The target was a DUF86 domain-containing protein from Methanobacteriaceae.

Target sequence: MSDNKSNSAKNELPPISPEALSSFQENSTTLIKETVSRSLKHYHEVEHHGENAPQILTTGLEFTTKMLEAAMSMGEVSLLEDELKWAKDRLPHDGVKMKQVLHRFKIYRDVIQETLPSEYATEITAFMDWMINYQQAMIE

Starting minibinder sequence: MRRAFREFFRAFRKIARSADPDDYLYYLAAVVRFVERFIELGYDDPEARDFLRDVKAELAEERRRRRR

Co-folded model of the target and the binder:
Amino acid sequence: MSDNKSNSAKNELPPISPEALSSFQENSTTLIKETVSRSLKHYHEVEHHGENAPQILTTGLEFTTKMLEAAMSMGEVSLLEDELKWAKDRLPHDGVKMKQVLHRFKIYRDVIQETLPSEYATEITAFMDWMINYQQAMIE
Amino acid sequence: MRRAFREFFRAFRKIARSADPDDYLYYLAAVVRFVERFIELGYDDPEARDFLRDVKAELAEERRRRRR
């Protein structure tokens, strides 16, 4: 509603509805498993992580999922921003390239949109789009 | 809201402890940073500070363990 805008408000995105949060939480395992499955079709993940790629991706997505839950429930994208900046500066690199992380976020967004009822997915993908745009900007 | 904080903190720590040993220190540090940011946003209460202290201690102990 008051998403318009530009508003210099402290938070750019409002907290998601309790119903959207519940839907996200109920489906988290499915969202993560499908995202990992699609991500592994890209051979580069195996080259970076070897035989443990499924487990490594799963743990990373579990962490991302909880970070996203916190940000969405509070309406605080700054929680996401801080973690993304921290990861960029801290990763010893980068065996995981920022572009691979970006592609994984895009897959996760698509899985959310395909899996959850559309009205709840809309609220959640607003946060994922923010993350994707932020990550893209750090690469460019 | 207070119950949600505790749930998030516990979940983050559990994920870190479940990680591959090579990633454990990374995730513990990420948890520390997340809780620090949480407090900086104004959610500074004794429970958050106690959790932060505990996770920092776990991180320091694991760093010492790996030096042996």
């Amino acid at each position: 509603m008051s998403d318009n805008k530009s508003n210099s408000a402290k938070n750019e995105l409002p907290p998601i509805s309790p119903e959207a949060l519940s839907s996200f939480q109920e489906n988290s395992t499915t969202l993560i498993k499908e995202t990992v499955s699609r991500s592994l079709k890209h051979y580069h993940e195996v080259e970076h992580h070897g035989e443990n790629a499924p487990q490594i991706l799963t743990t990373g997505l579990e962490f991302t999922t909880k970070m996203l839950e916190a940000a969405m429930s509070m309406g605080e994208v700054s929680l996401l921003e801080d973690e993304l900046k921290w990861a960029k500066d801290r990763l010893p690199h980068d065996g995981v390239k920022m572009k691979q992380v970006l592609h994984r976020f895009k897959i996760y967004r698509d899985v959310i949109q395909e899996t959850l009822p559309s009205e709840y997915a809309t609220e959640i993908t607003a946060f994922m789009d923010w993350m994707i745009n932020y990550q893209q900007a750090m690469i460019e | 809201m207070r119950r949600a904080f505790r749930e998030f903190f516990r979940a983050f720590r559990k994920i870190a402890r479940s990680a591959d040993p090579d990633d454990y220190l990374y995730y513990l540090a990420a948890v520390v940073r997340f809780v620090e940011r949480f407090i900086e946003l104004g959610y500074d209460d004794p429970e958050a500070r106690d959790f932060l202290r505990d996770v920092k201690a776990e991180l320091a102990e694991e760093r010492r363990r790996r030096r042996r």

All structures and effects described here were predicted by computation, and none was measured experimentally.

## Candidate 1: A30→W

A30, in the binder's second helix, lay against target F63 and W86. Its replacement with tryptophan was predicted to be deleterious, and the starting design remained the running best. W30 kept both neighbours and reached target E83, but the indole may have crowded a closely fitted site.

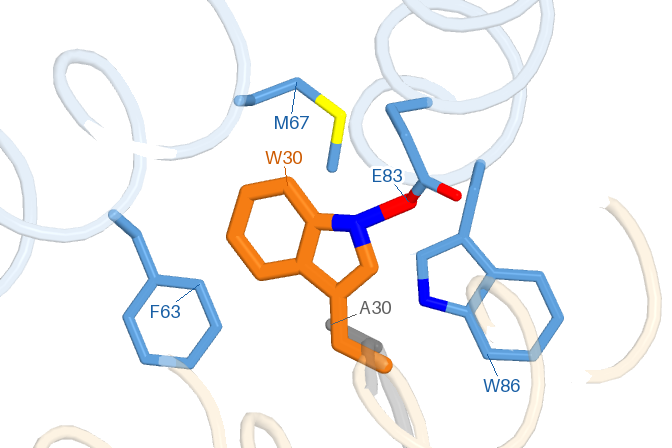
A30→W near target F63, M67, E83 and W86, with the old side chain gray, the new one orange and target residues blue. These views use one predicted model apiece and draw its polar contacts as dashes; the description keeps to bonds found in a majority of the models.

## Candidate 2: F8→R

In the first helix, arginine replaced F8, which rested on target E69 and A70. Predicted binding was essentially unchanged, and the replacement was not kept. R8 touched only A70, forming no salt bridge with E69 despite their opposite charges.

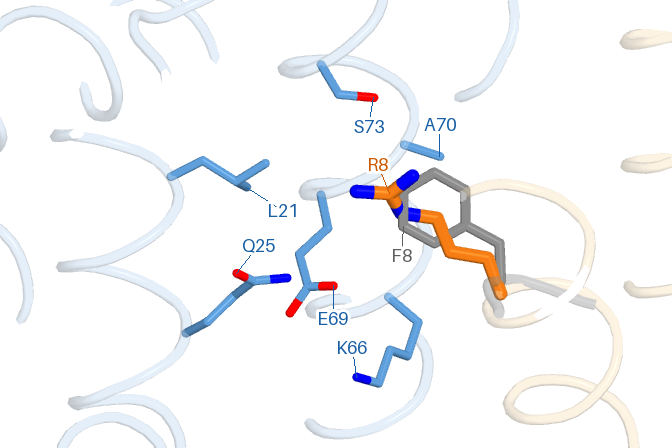
F8→R beside target K66, E69, A70 and S73.

## Candidate 3: R37→K

R37 of the second helix, in contact with target L79 and D82, became lysine. The replacement was predicted to be neutral and was set aside. K37 retained both contacts, added target S78 and formed a salt bridge with D82, suggesting that either long, basic side chain suited this site.

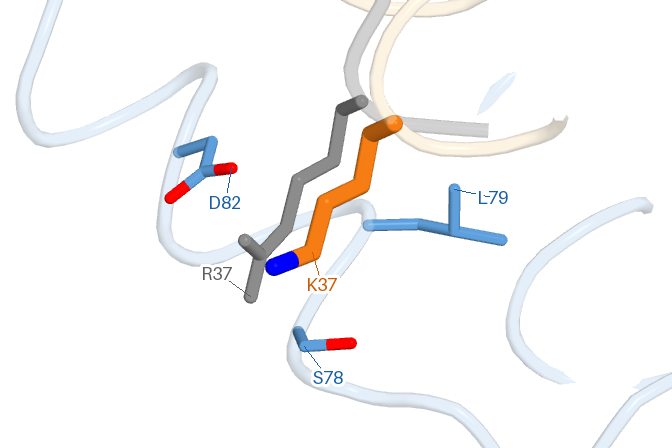
R37→K with target S78, L79 and D82.

## Candidate 4: F8→I

Isoleucine took the place of F8, the first-helix ring lying over target E69 and A70. The modelled interface improved, and this candidate became the running best. I8 contacted only A70, so added contacts did not explain the gain; a compact aliphatic group may simply have fitted the target helix better.

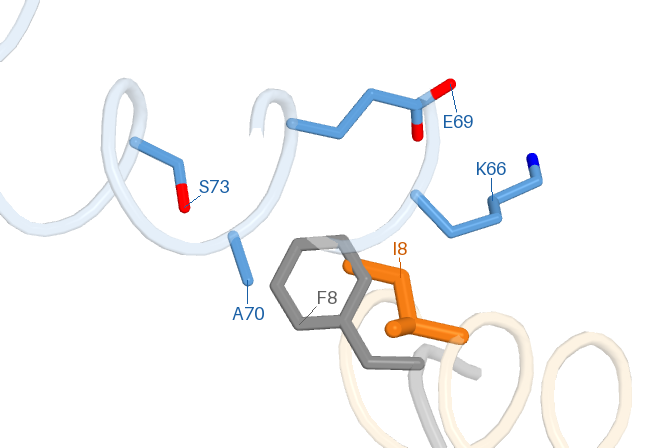
F8→I facing target K66, E69, A70 and S73.

## Candidate 5: I15→F

I15, which met target E62 and F63 from the first helix, was exchanged for phenylalanine. Predicted binding was much weaker, so isoleucine stayed. F15 kept F63 but traded E62 for target T59, while binder A29 gained contact with target W86. The rigid ring probably could not occupy the same space as isoleucine.

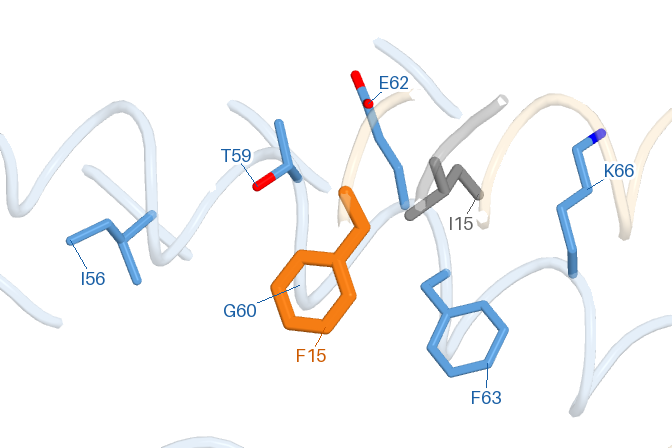
I15→F among target T59, E62, F63 and their neighbours.

## Candidate 6: A11→V

Valine was introduced at A11, a first-helix residue adjoining target K66. A large predicted loss followed, and alanine was retained. V11 still touched K66, leaving no explanation in the contacts, although valine's branching or lower helix propensity could have contributed.

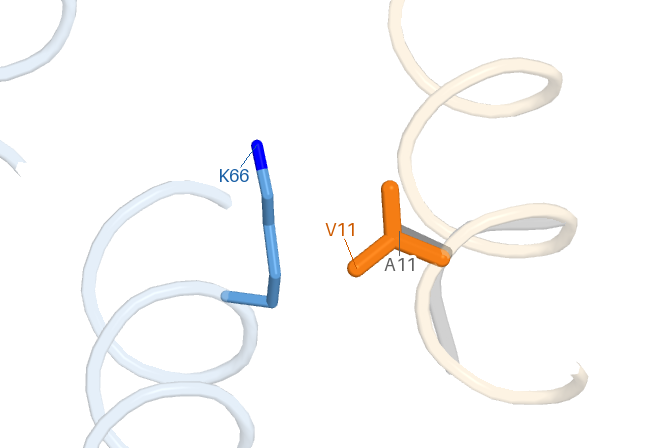
A11→V next to target K66.

## Candidate 7: Y43→F

The binder loop residue Y43, which leaned on target M74, was changed to phenylalanine. The modelled interface neither improved nor deteriorated appreciably, and the running best stood. F43 preserved the contact, implying that the hydroxyl added little against the nonpolar methionine.

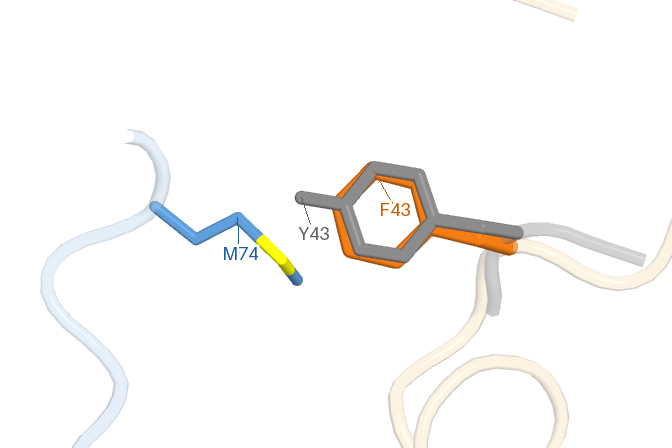
Y43→F alongside target M74.

## Candidate 8: Y27→R

Y27 in the second helix, packed against target T59 and F63, was replaced by arginine. This was predicted to be strongly deleterious and was discarded. R27 touched F63 alone, and its flexible, charged chain was presumably a poor substitute for tyrosine on this uncharged surface.

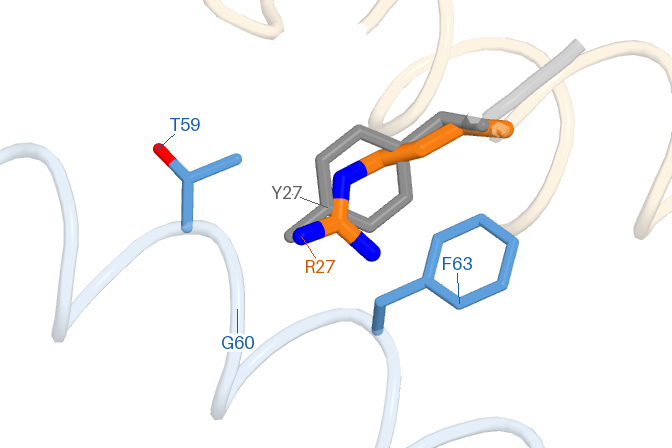
Y27→R with target T59, G60 and F63.

## Candidate 9: F12→Q

Glutamine replaced F12, a first-helix residue contacting target F63, K66 and M67. Predicted binding was stronger, and the running best now carried F8→I/F12→Q. Q12 gave up M67, but binder F5 reached target S73, and binder I8 gained target K66 and E69. Salt bridges from binder R33 and R37 to target E83 and D82, respectively, were lost. Removing the ring may have let the first helix settle more favorably.

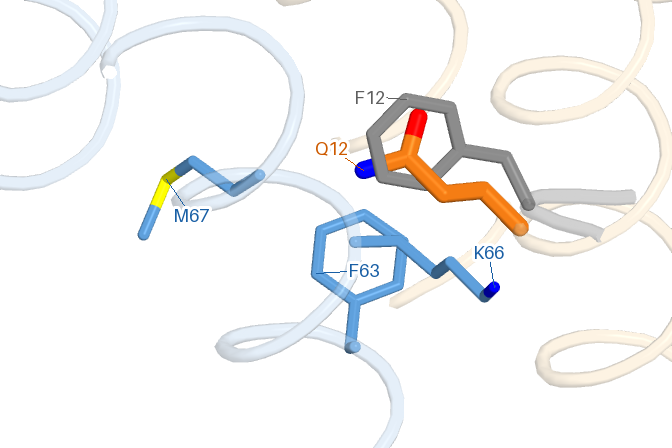
F12→Q near target F63, K66 and M67.

## Candidate 10: D20→I

D20, in the loop between the binder's helices, only grazed target N52 and was changed to isoleucine. The result was a predicted gain, and the replacement joined the running best. I20 lay against target N52, Q55 and I56. In addition, the backbone of binder S18 hydrogen-bonded to Q55, and binder D23 met target P92. A nonpolar side chain, cheaper to bury than a carboxylate, probably helped anchor the loop.

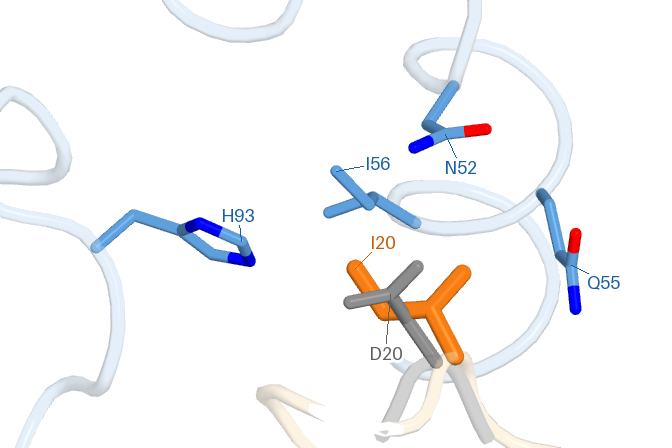
D20→I beside target N52, Q55, I56 and H93.

## Candidate 11: Y26→W

Tryptophan was placed at Y26, which nestled against target W86, R90, L91 and P92 from the second helix. The modelled interface deteriorated sharply, and tyrosine was kept. The variant could not be positioned reliably on the target, so its contacts were unknown. The larger ring may not have fitted where the target helix gave way to a loop.

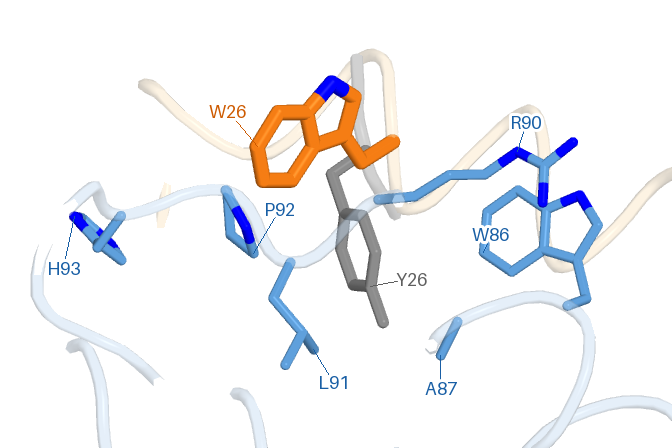
Y26→W, superimposed on the earlier design's pose, near target W86, R90, L91 and P92.

## Candidate 12: A4→Q

A4, a first-helix residue without a consistent target partner, became glutamine. This was predicted to be neutral and was not adopted. Q4 hydrogen-bonded to target S73, and binder R33 formed a salt bridge with target E83. These additions were perhaps offset as binder D23, Y27 and A30 lost their packing against target P92, G60 and W86, respectively.

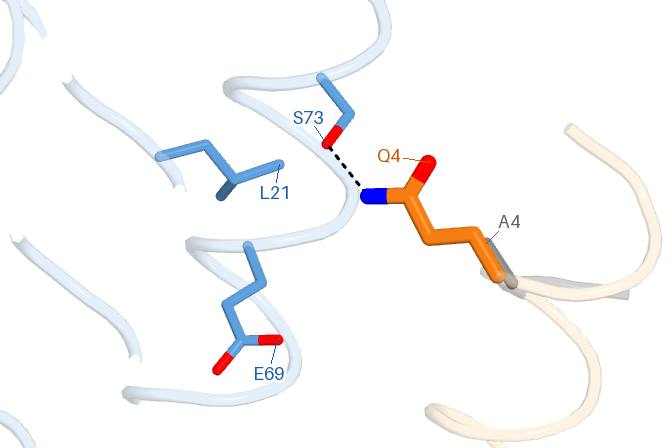
A4→Q with target L21, E69 and S73.

## Candidate 13: V31→T

V31, in the second helix against target F63, was exchanged for threonine. There was no clear predicted gain or loss, and valine remained. T31 only brushed F63, and binder Q12 lost contact with target K66. Threonine's similar shape may have made its polarity tolerable.

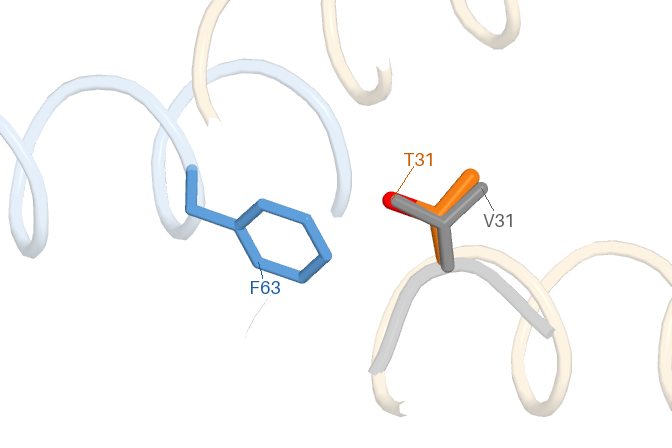
V31→T next to target F63.

## Candidate 14: I15→V

I15, the first-helix partner of target E62 and F63, was shortened to valine. The predicted loss was large, leaving the running best unchanged. V15 made only a glancing contact with target T59; binder F5 parted from target A70 and M74, and binder I8 from target E69. New contacts at binder R37 and L41 did not compensate. Together with the phenylalanine result, this suggested a site closely matched to isoleucine in size and shape.

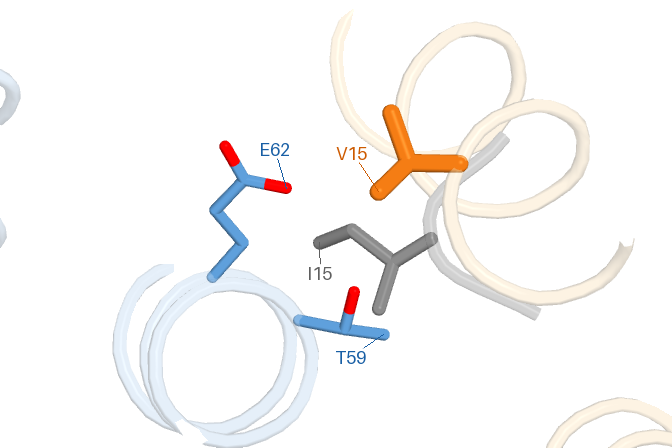
I15→V near target T59 and E62, with the old binder superimposed on the new pose.

## Candidate 15: Y27→F

Phenylalanine replaced binder Y27, which in the running best covered target T59, G60 and F63 and hydrogen-bonded to the G60 backbone. Predicted binding was far weaker, and the candidate was dropped. No dependable model of the complex emerged. Because only the hydroxyl had been removed, and arginine had also fared badly, the site probably needed a hydrogen-bonding group held in place by a ring.

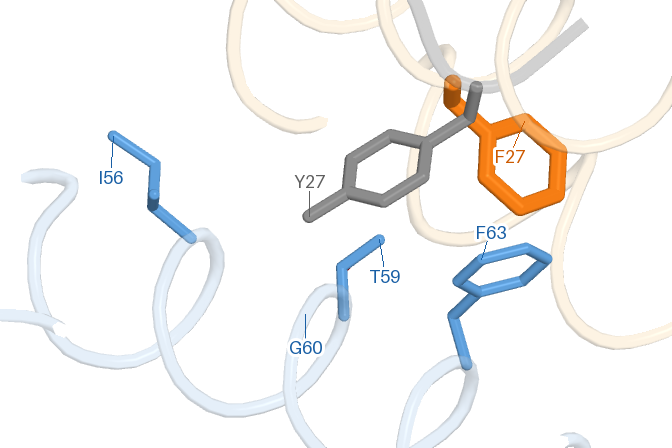
Y27→F with target I56, T59, G60 and F63.

## Candidate 16: I20→E

The binder loop residue I20, resting on target N52, Q55 and I56, became glutamate. The modelled interface deteriorated, so isoleucine was retained. E20 kept only N52, the hydrogen bond from binder S18 to Q55 disappeared, and binder D23 and Y26 left target P92. Although binder R33 and R37 regained their salt bridges, the loop again seemed to sit less well with an acidic side chain.

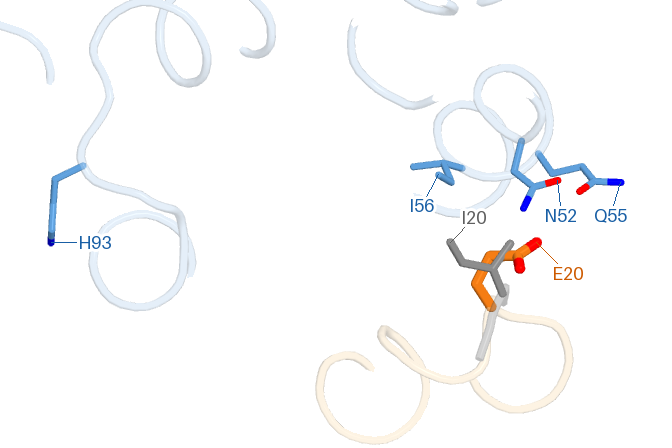
I20→E beside target N52, Q55, I56 and H93.

## Candidate 17: I8→V

I8 of the first helix, by now spanning target K66, E69 and A70, was replaced with valine. The change was predicted to be highly deleterious and was rejected. V8 reached only K66. Binder R37 gained a salt bridge to target D82, but binder D23 and Y26 lost target P92, and binder Y27 lost its hydrogen bond. Valine was perhaps too short to reach A70, which phenylalanine, arginine and isoleucine had all touched.

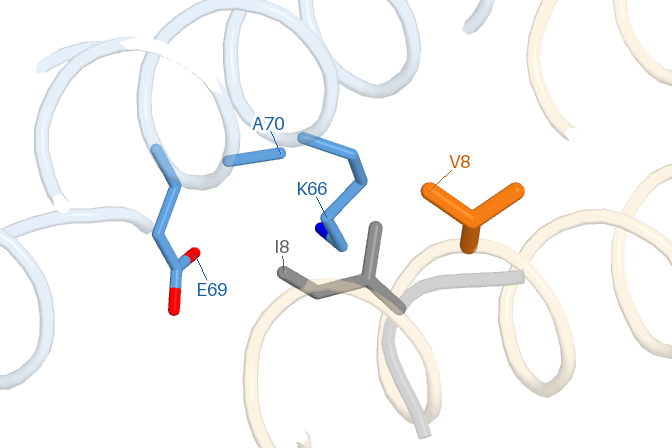
I8→V facing target K66, E69 and A70.

## Candidate 18: D22→V

Valine replaced D22, a second-helix residue with no persistent target contact. Predicted binding stayed about the same, and the replacement was not carried forward. V22 merely skimmed target P92 and H93, probably too lightly for its hydrophobicity to matter.

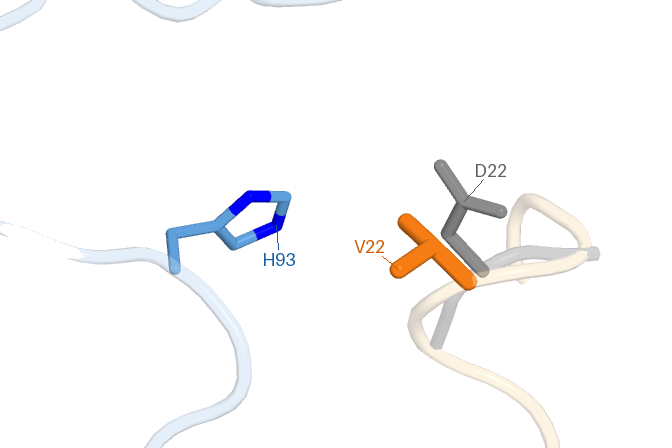
D22→V near target H93.

## The resulting design

The best design overall carried F8→I/F12→Q/D20→I. Its interface was modelled with confidence, and its predicted binding was much stronger than that of the starting design.

Final sequence: MRRAFREIFRAQRKIARSAIPDDYLYYLAAVVRFVERFIELGYDDPEARDFLRDVKAELAEERRRRRR

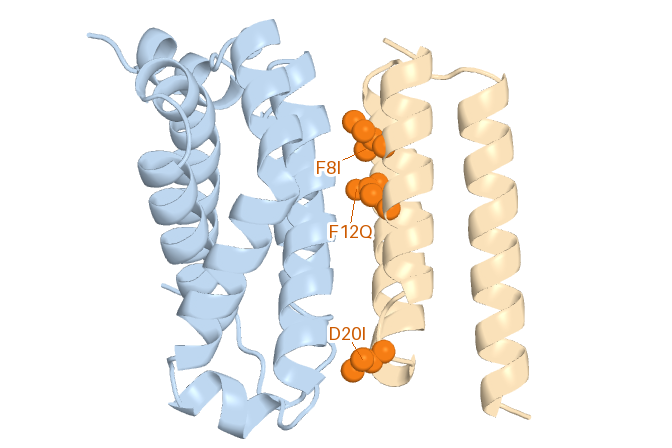
The final complex, with the target pale blue, the binder pale orange and side chains that differ from the start as orange spheres.

Against the target helix bearing F63, K66 and A70, the predictions favored closely sized binder side chains: isoleucine at 8 and 15, alanine at 11, and glutamine over phenylalanine at 12. They also favored tyrosine at 27, hydrogen-bonded to the target G60 backbone, tyrosine at 26 against target W86 and the following loop, and a small residue at 30. At binder position 20, a hydrophobic side chain suited target N52, Q55 and I56 better than an acidic one.

Binder positions 4, 22, 31, 37 and 43 tolerated the replacements examined, whereas F34 and F38 contacted the target but were never varied. Additional salt bridges did not reliably bring a predicted gain. The changes to avoid, according to the predictions, were added bulk at binder positions 11, 15, 26 and 30, shortening of I8 or I15, negative charge at 20, and loss of the Y27 hydroxyl.